The target is pullulanase from Celerinatantimonas, possibly a single domain of the enzyme.

Target sequence: MKNVHFGLFLVGALLLAGCSSHPSMYATGSRVQIDRPIYLRGVFTWWDADEQYQLHPVSGQQGLWMTEVDLIADGRPYEWKIGDKDWHCGTDFGYKTDSSILKVGQKRVVDACAEFNSIKFIPKTDGTYQFFLDLREQEPVVYIRKKD

Starting minibinder sequence: MNKVRFTAYLSRAYKKNSGNPEAQELLKEIYEILKKGGFEAVRDYLAKFSDEELAAYSDELLDVRRLAEKYASAKR

Predicted complex (target, then binder):
């Protein structure tokens, strides 16, 4: 199995010179297309899709999406997800089986059809937090930054 | 920012009261009032209840009224 795969890859790469990237069993890229509005939704929105928290593309960084929310650091986790108004599979982002708290600067792979698994965040200070959905990676990734 | 914190409190209280549909219905009503008229409308709505009436729903509803009073006074 491994020897056949290795041999075919080498020959193909040499002959094609510009092989398009395509998914393999080890490096399946993200195939998520954002074809509807997506929102940061959570306990702070009654889980509603609020236009204030719609994610938008980051200028000059195709495939990176962002929105902001002002949070109060009171020691309690904010539970959240990113998803469309109706939680369609493909635009229903959250943890698959992980329940860990996402920390500022930490990048985590998410499922695009997450169903029930919300993500927890505990801000350390009051302020504006940027929530990113990064579709430039092989799998969808989320992370949070505090706005300077 | 007060709306984010208050809405989060309402959402958590709603989930905590999953076995108490009357409390859940009141919490949902409070959220709808917040959306339409802000903290001042929530304060005015809840002022119509006695402490005993709110406590009969749940202790969370006493806290919700106190927070709404606080945030209505903060003028944010």

Every structure and binding outcome here comes from a predictive model, and none has been measured in an assay.

We begin with Y31N, in the binder's second helix. Tyr31 rests against the target's Trp46 and hydrogen bonds to its Asp48 and the backbone of its Thr45. The predicted binding call for Y31N is a large loss. Asn31 still touches Trp46 but makes neither hydrogen bond, probably because it lacks tyrosine's reach. The starting design remains the parent sequence, which changes only when a design improves on it.

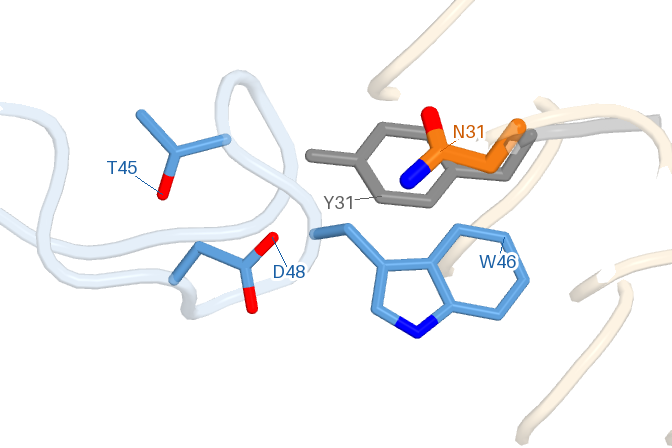
Y31N near Thr45, Trp46 and Asp48, with the old side chain in gray, the new one in orange and target residues in blue. Only one of the repeated predictions is pictured each time, with dashes for its possible hydrogen bonds; some don't hold up in repeat predictions, and the text doesn't count them.

The next design combines R5M, Y9Q, S11R and K35E. Arg5 lies against the target's Ile72 and forms a salt bridge with Asp74, while Ser11 touches Val43 and hydrogen bonds to its backbone. Tyr9 and Lys35 only graze the target's Arg76 and Asp48, respectively. In this model, the mutations appear to leave the binder much worse at binding. No reliable pose emerges. Methionine cannot form a salt bridge, and arginine may be too large for position 11, but we cannot separate these effects.

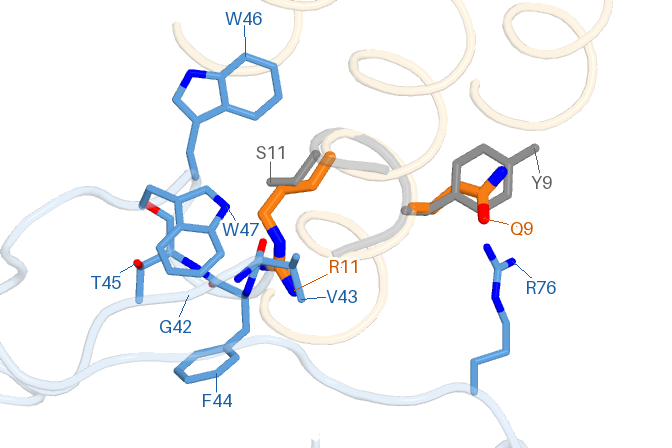
S11R and Y9Q laid onto the parent's pose, near target residues Val43, Trp46 and Arg76.

D63E lengthens an acidic side chain in the binder's fifth helix, where Asp63 has no lasting contact with the target. Here, predicted binding stays about where it was. Glu63 also stays clear of the target, as we might expect for a conservative change outside the interface. The mutation is not kept.

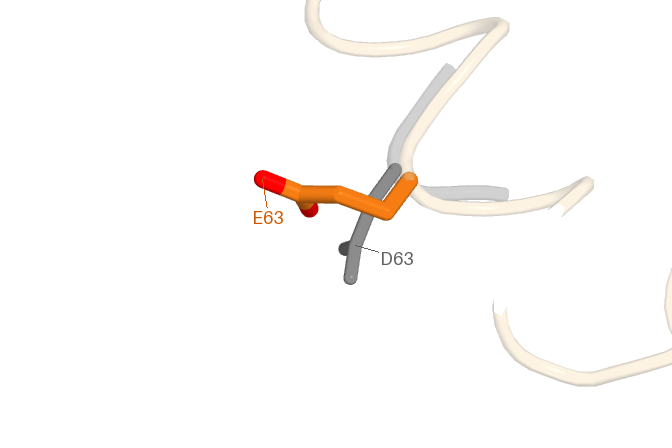
D63E, with no target residue near enough to be drawn.

Consider M1F with R12M. Met1, at the binder's tip, lies across the target's Asp70, Leu71 and Ile72. Arg12 leans on the target's Arg76, despite their like charges, and hydrogen bonds to the backbone of Pro77. When this pair is modeled, the complex is strongly destabilized. The binder's placement becomes uncertain. Methionine removes the charge repulsion but also the hydrogen bond donor, which may be a poor trade, although Phe1 could share the blame.

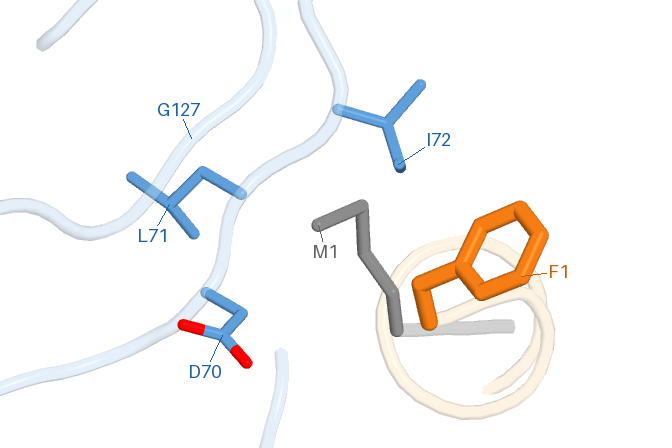
M1F beside target residues Asp70, Leu71, Ile72 and Gly127.

Next come V4Y, T7Y, A8Y and Y31E. Val4 touches the target's Phe44, and Thr7 sits against Phe44, Thr45 and Trp46. Ala8 nestles against the target's Val43 and Tyr78, with a backbone-to-backbone hydrogen bond to Val43, while Tyr31 bridges Thr45, Trp46 and Asp48. Relative to the parent sequence, this set is predicted to be highly detrimental to binding. The model finds no convincing arrangement. Three new rings may overcrowd the first helix's contact face, and Glu31 could be repelled by Asp48.

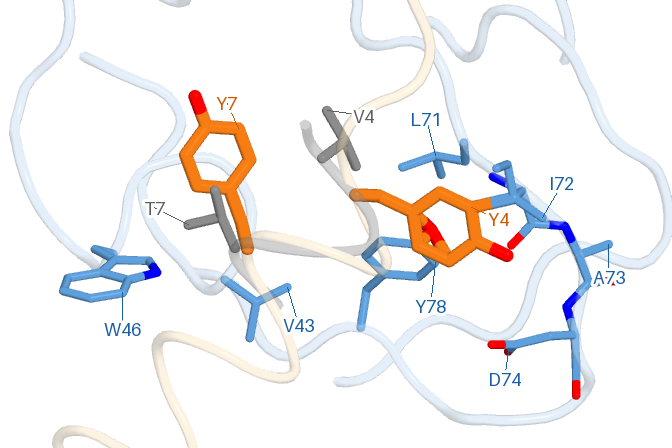
V4Y and T7Y, with target residues including Val43, Trp46, Ile72 and Tyr78.

Y14Q and K15N alter neighbors farther along the first helix. Tyr14 lies against the target's Trp46, and Lys15 brushes its Glu79. Predicted binding after these mutations is worse than that of the parent sequence. Gln14 still meets Trp46, but Asn15 has no stable contact. The binder's Lys28 also leaves Trp46, and Tyr31 loses its bond to Thr45. Perhaps the ring at position 14 helps organize the packing around the tryptophan.

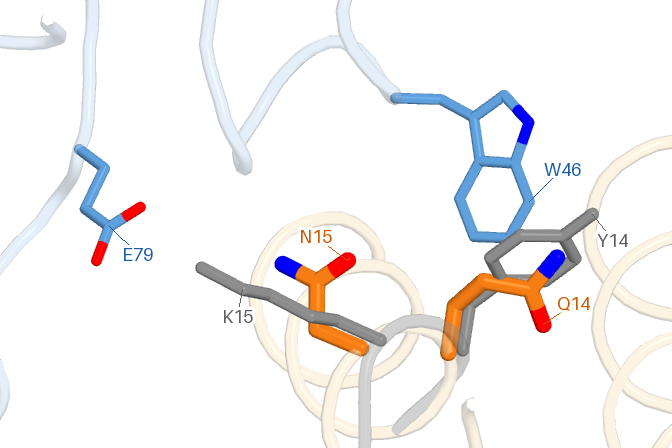
Y14Q and K15N beside target residues Trp46 and Glu79.

Now take R5E, A8S, S11N and Y31K. These replace the arginine paired with the target's Asp74, the alanine and serine bonded to its Val43, and the tyrosine bonded to its Thr45 and Asp48. The computed binding call is a heavy loss. There is no trustworthy pose to inspect. Glu5 would put a negative charge beside Asp74, a plausible penalty, but several anchors change at once.

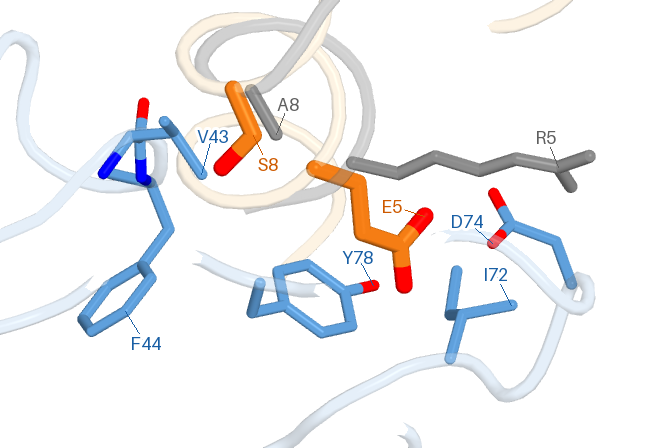
R5E and A8S laid onto the parent's pose, near target residues Val43, Ile72, Asp74 and Tyr78.

A8D and R12Q change the alanine tucked against the target's Val43 and Tyr78 and the arginine that reaches its Arg76 and Pro77. In this model, the pair appears to leave the binder far less able to bind. It settles into no dependable position. Burying aspartate in a close, largely nonpolar contact would be costly, and glutamine may fall short of Pro77.

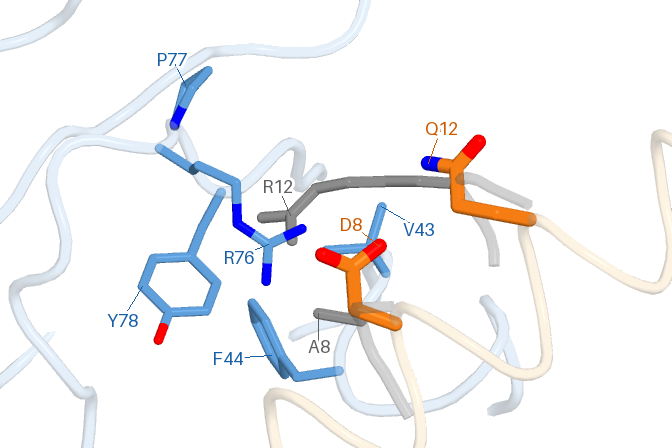
A8D and R12Q among target residues Val43, Phe44, Arg76, Pro77 and Tyr78.

Another design brings together R5E, L10Q, R12K and K28W. Leu10 and Lys28 both touch the target's Trp46, while Arg5 bonds to Asp74 and Arg12 to Pro77. With these mutations, predicted binding gets much worse. The docking is too uncertain to read. Charge reversal near Asp74 is again a suspect, as is disturbed packing around Trp46, so we learn little about the milder R12K.

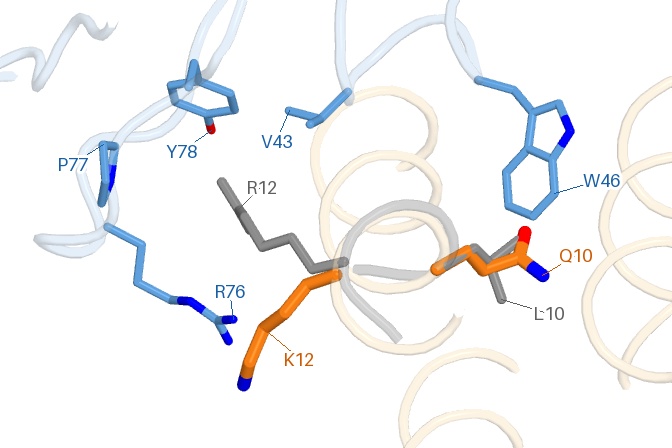
R12K and L10Q laid onto the parent's pose, near target residues Trp46, Arg76 and Pro77.

K28I changes only the second-helix lysine that rests on the target's Trp46. When K28I is modeled, the complex is greatly destabilized. Ile28 still touches Trp46, the binder's Lys15 gains a salt bridge to the target's Glu79, and Met1 slips off the target's Leu71. These contacts do not explain so large a drop. Notice that a more hydrophobic neighbor for an aromatic ring need not help.

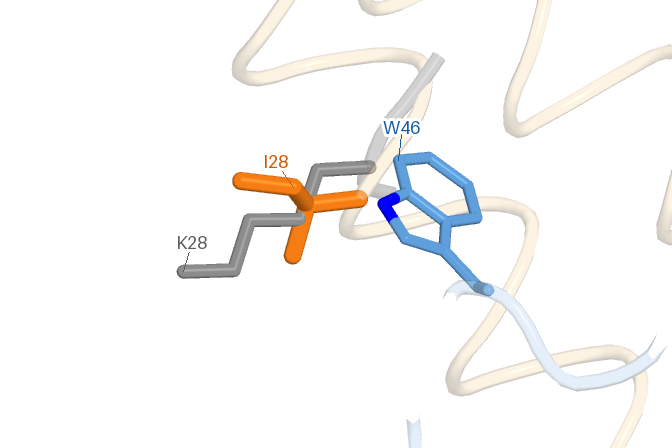
K28I beside the target's Trp46.

T7I and S11T lie one helical turn apart. Thr7 contacts the target's Phe44, Thr45 and Trp46, and Ser11 hydrogen bonds to the backbone of its Val43. Relative to the parent sequence, the pair is likely to be beneficial for predicted binding. Ile7 keeps the same partners with a more hydrophobic side chain. Thr11 preserves the hydrogen bond and now also touches Trp46, although Met1 loosens its hold on the target. Modest additions of nonpolar surface probably improve the fit, but we cannot credit either alone. Both mutations enter the parent sequence.

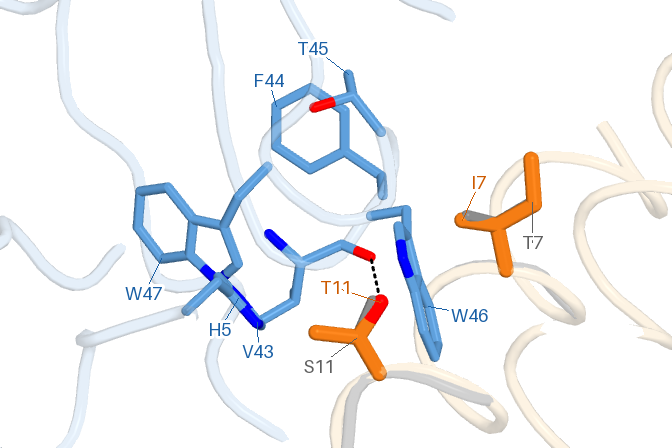
T7I and S11T, with the earlier binder laid onto the new pose, near target residues Val43, Phe44, Thr45 and Trp46.

R12W replaces the arginine that lies against the target's Arg76 and bonds to the Pro77 backbone. Modeled binding after R12W is weaker than that of the parent sequence. Trp12 stays against Arg76, and Met1 regains the target's Ile72, but the Pro77 hydrogen bond is gone. This suggests that the bond is worth more than relief from the like charges.

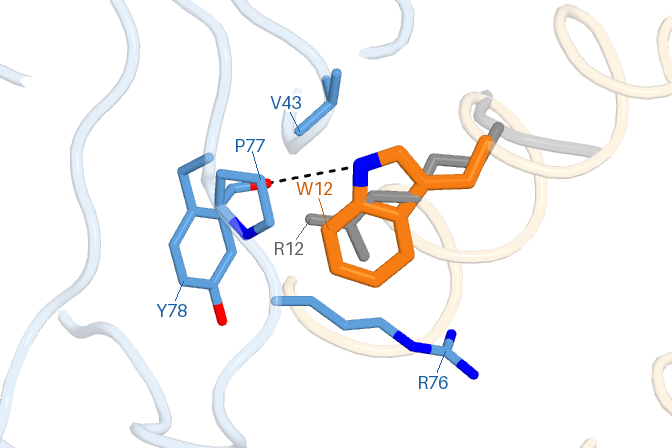
R12W near target residues Val43, Arg76, Pro77 and Tyr78.

Y14I and K28A shrink two binder side chains that flank the target's Trp46. The predicted binding call for this pair is a steep loss. The model cannot place the binder with confidence. Trimming both may leave the tryptophan poorly covered, though this design does not tell us which mutation matters more.

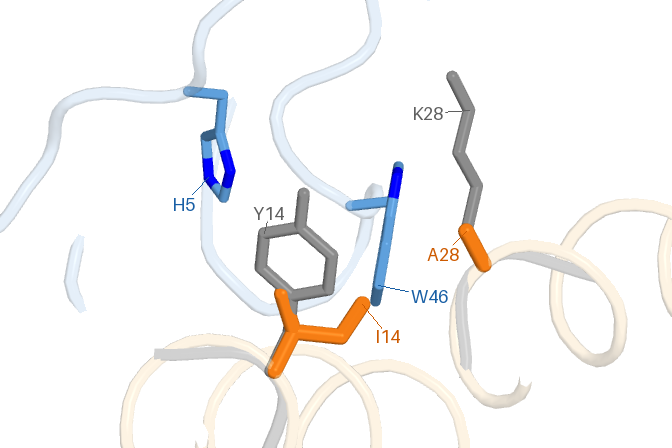
Y14I and K28A laid onto the parent's pose, near the target's His5 and Trp46.

We turn to M1Y, A8Q, L27T and K28I. In the parent sequence, Met1 skims the target's Asp70 and Ile72, and Ala8 holds Val43. Leu27 grazes the target's Trp46, and Lys28 presses against it. In this model, the combination appears to leave a far poorer binder. No credible pose results. K28I was already costly alone, and glutamine may not fit where the two backbones meet.

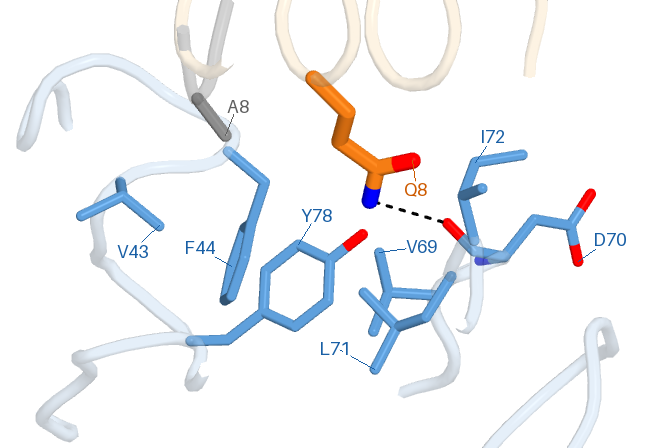
A8Q among target residues including Val43, Phe44, Leu71 and Tyr78.

Next we have M1F, T11Q, Y31D and K35I. Met1 is only lightly engaged, whereas Thr11 bonds to the target's Val43 and touches Trp46. Tyr31 spans the target's Thr45, Trp46 and Asp48, and Lys35 now forms a salt bridge with Asp48. Here, predicted binding falls sharply. The binding mode is unresolved. Asp48 would lose a positive partner and face a negative one, and Gln11 may be too long for its site.

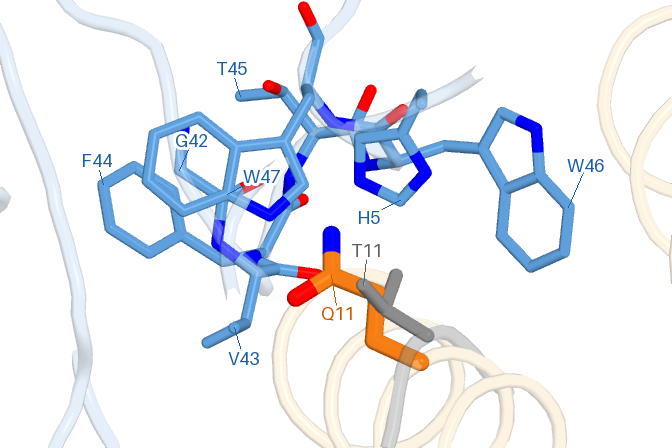
T11Q laid onto the parent's pose, near target residues Val43, Phe44, Thr45 and Trp46.

R5H alters a first-helix arginine that, in the current parent sequence, lies on the target's Ile72 without its original salt bridge. When R5H is modeled, the complex is stabilized. His5 keeps the Ile72 contact and hydrogen bonds to the target's Asp74, while Met1 settles back onto Asp70, Leu71 and Ile72. The compact ring may suit this spacing better, apparently outweighing the loss of Lys35's salt bridge and Tyr31's packing against the target's Asp48. R5H is carried forward.

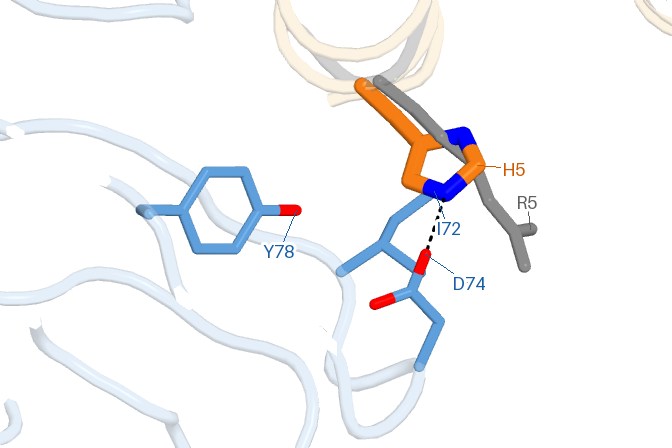
R5H beside target residues Ile72, Asp74 and Tyr78.

Now consider V4A, K15E, K28A and D63E. Val4 touches the target's Phe44 and Val69, Lys15 brushes Glu79, and Lys28 rests on Trp46, while Asp63 is outside the interface. Relative to the parent sequence, this set is expected to benefit binding. Glu15 hydrogen bonds to the target's Trp47, despite the like charge of Glu79 nearby. Ala4 lightly meets the target's Phe44, Tyr53, Val69 and Asp70, and Ala28 just grazes Trp46. The new bond or reduced crowding could explain the gain; D63E did little alone. All four join the parent sequence. Since K28A is tolerated here, Y14I becomes the stronger suspect in their earlier pairing.

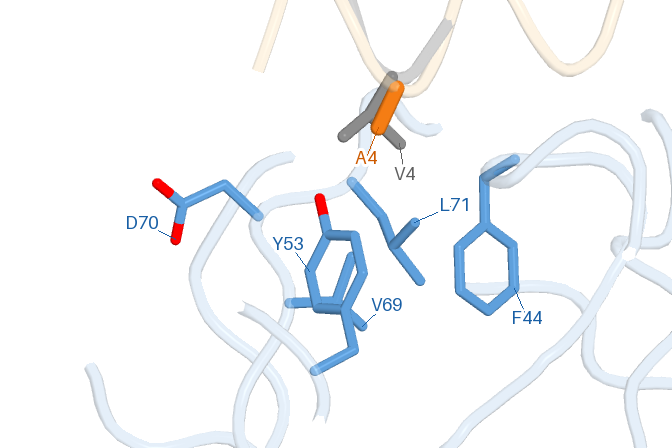
V4A among target residues Phe44, Tyr53, Val69, Asp70 and Leu71.

A8L, L10W, Y14H and E15R all fall in the first helix. Ala8 fits against the target's Val43, Phe44 and Tyr78, Leu10 and Tyr14 flank Trp46, and Glu15 bonds to Trp47. Predicted binding after these mutations is far below that of the parent sequence. The model offers no secure pose. Larger residues at positions 8 and 10 may push the helix away, and arginine cannot accept a hydrogen bond as glutamate does.

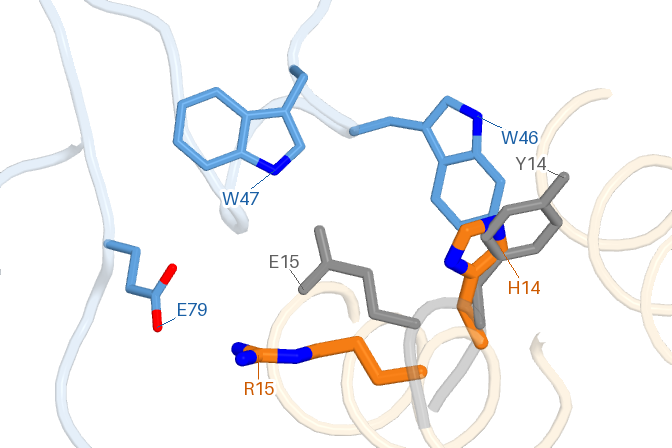
E15R and Y14H laid onto the parent's pose, near target residues Trp46, Trp47 and Glu79.

I7Y and A28L enlarge the isoleucine that spans the target's Phe44, Thr45 and Trp46 and the alanine at the edge of Trp46. The computed binding call is a loss. Leu28 makes fuller contact with Trp46, but Tyr7 retains only Phe44. The binder's Ala8 also parts from Phe44, and Arg12 from the target's Val43. The added bulk may shift the first helix out of its close fit.

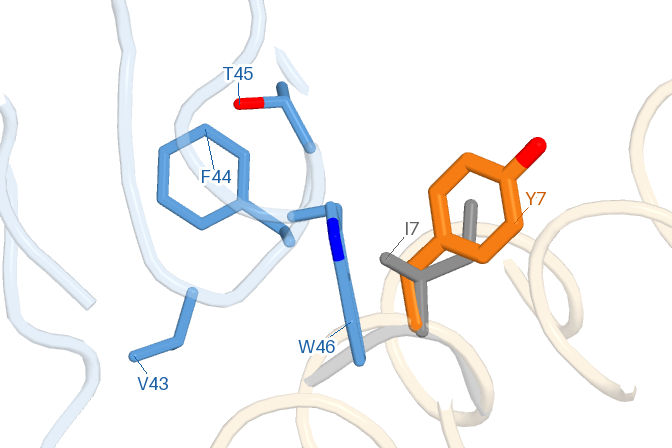
I7Y near target residues Val43, Phe44, Thr45 and Trp46.

The best design overall therefore carries V4A, R5H, T7I, S11T, K15E, K28A and D63E. It is predicted to bind far better than the starting design, and its interface is modeled with confidence.

Final sequence: MNKAHFIAYLTRAYEKNSGNPEAQELLAEIYEILKKGGFEAVRDYLAKFSDEELAAYSDELLEVRRLAEKYASAKR

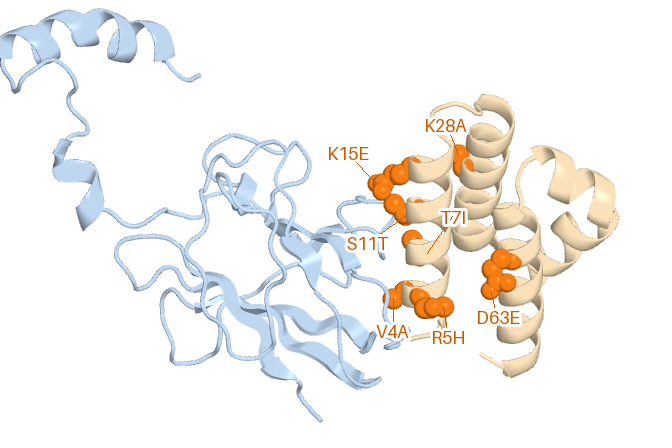
The whole final complex, with the target in pale blue, the binder in pale orange and side chains that differ from the start as orange spheres.

What does this target want? The predictions favor a helix fitted closely against its loop from Val43 to Trp47. On the binder, that means a medium hydrophobic residue such as Ile7, a very small one such as Ala8, and a short hydroxyl-bearing one such as Thr11 to bond to the Val43 backbone. Leu10, Tyr14 and Tyr31 complete the nonpolar surround of the target's Trp46, and alanine suffices at position 28.

Around this core, the predictions favor polar groups with the right reach: the binder's His5 to the target's Asp74, Arg12 to the Pro77 backbone, Glu15 to Trp47, and Tyr31 to Asp48. The binder's Met1 and Tyr9 add packing near the target's Leu71 and Arg76, respectively.

The clearest things to avoid, each tried alone, are asparagine at position 31, isoleucine at 28 and tryptophan at 12. More tentatively, since the evidence comes from combined mutations, the predictions disfavor aromatic bulk at 4 and 7, anything larger than alanine at 8, long side chains at 11, loss of tyrosine at 14, and acidic residues facing the target's Asp48 or Asp74.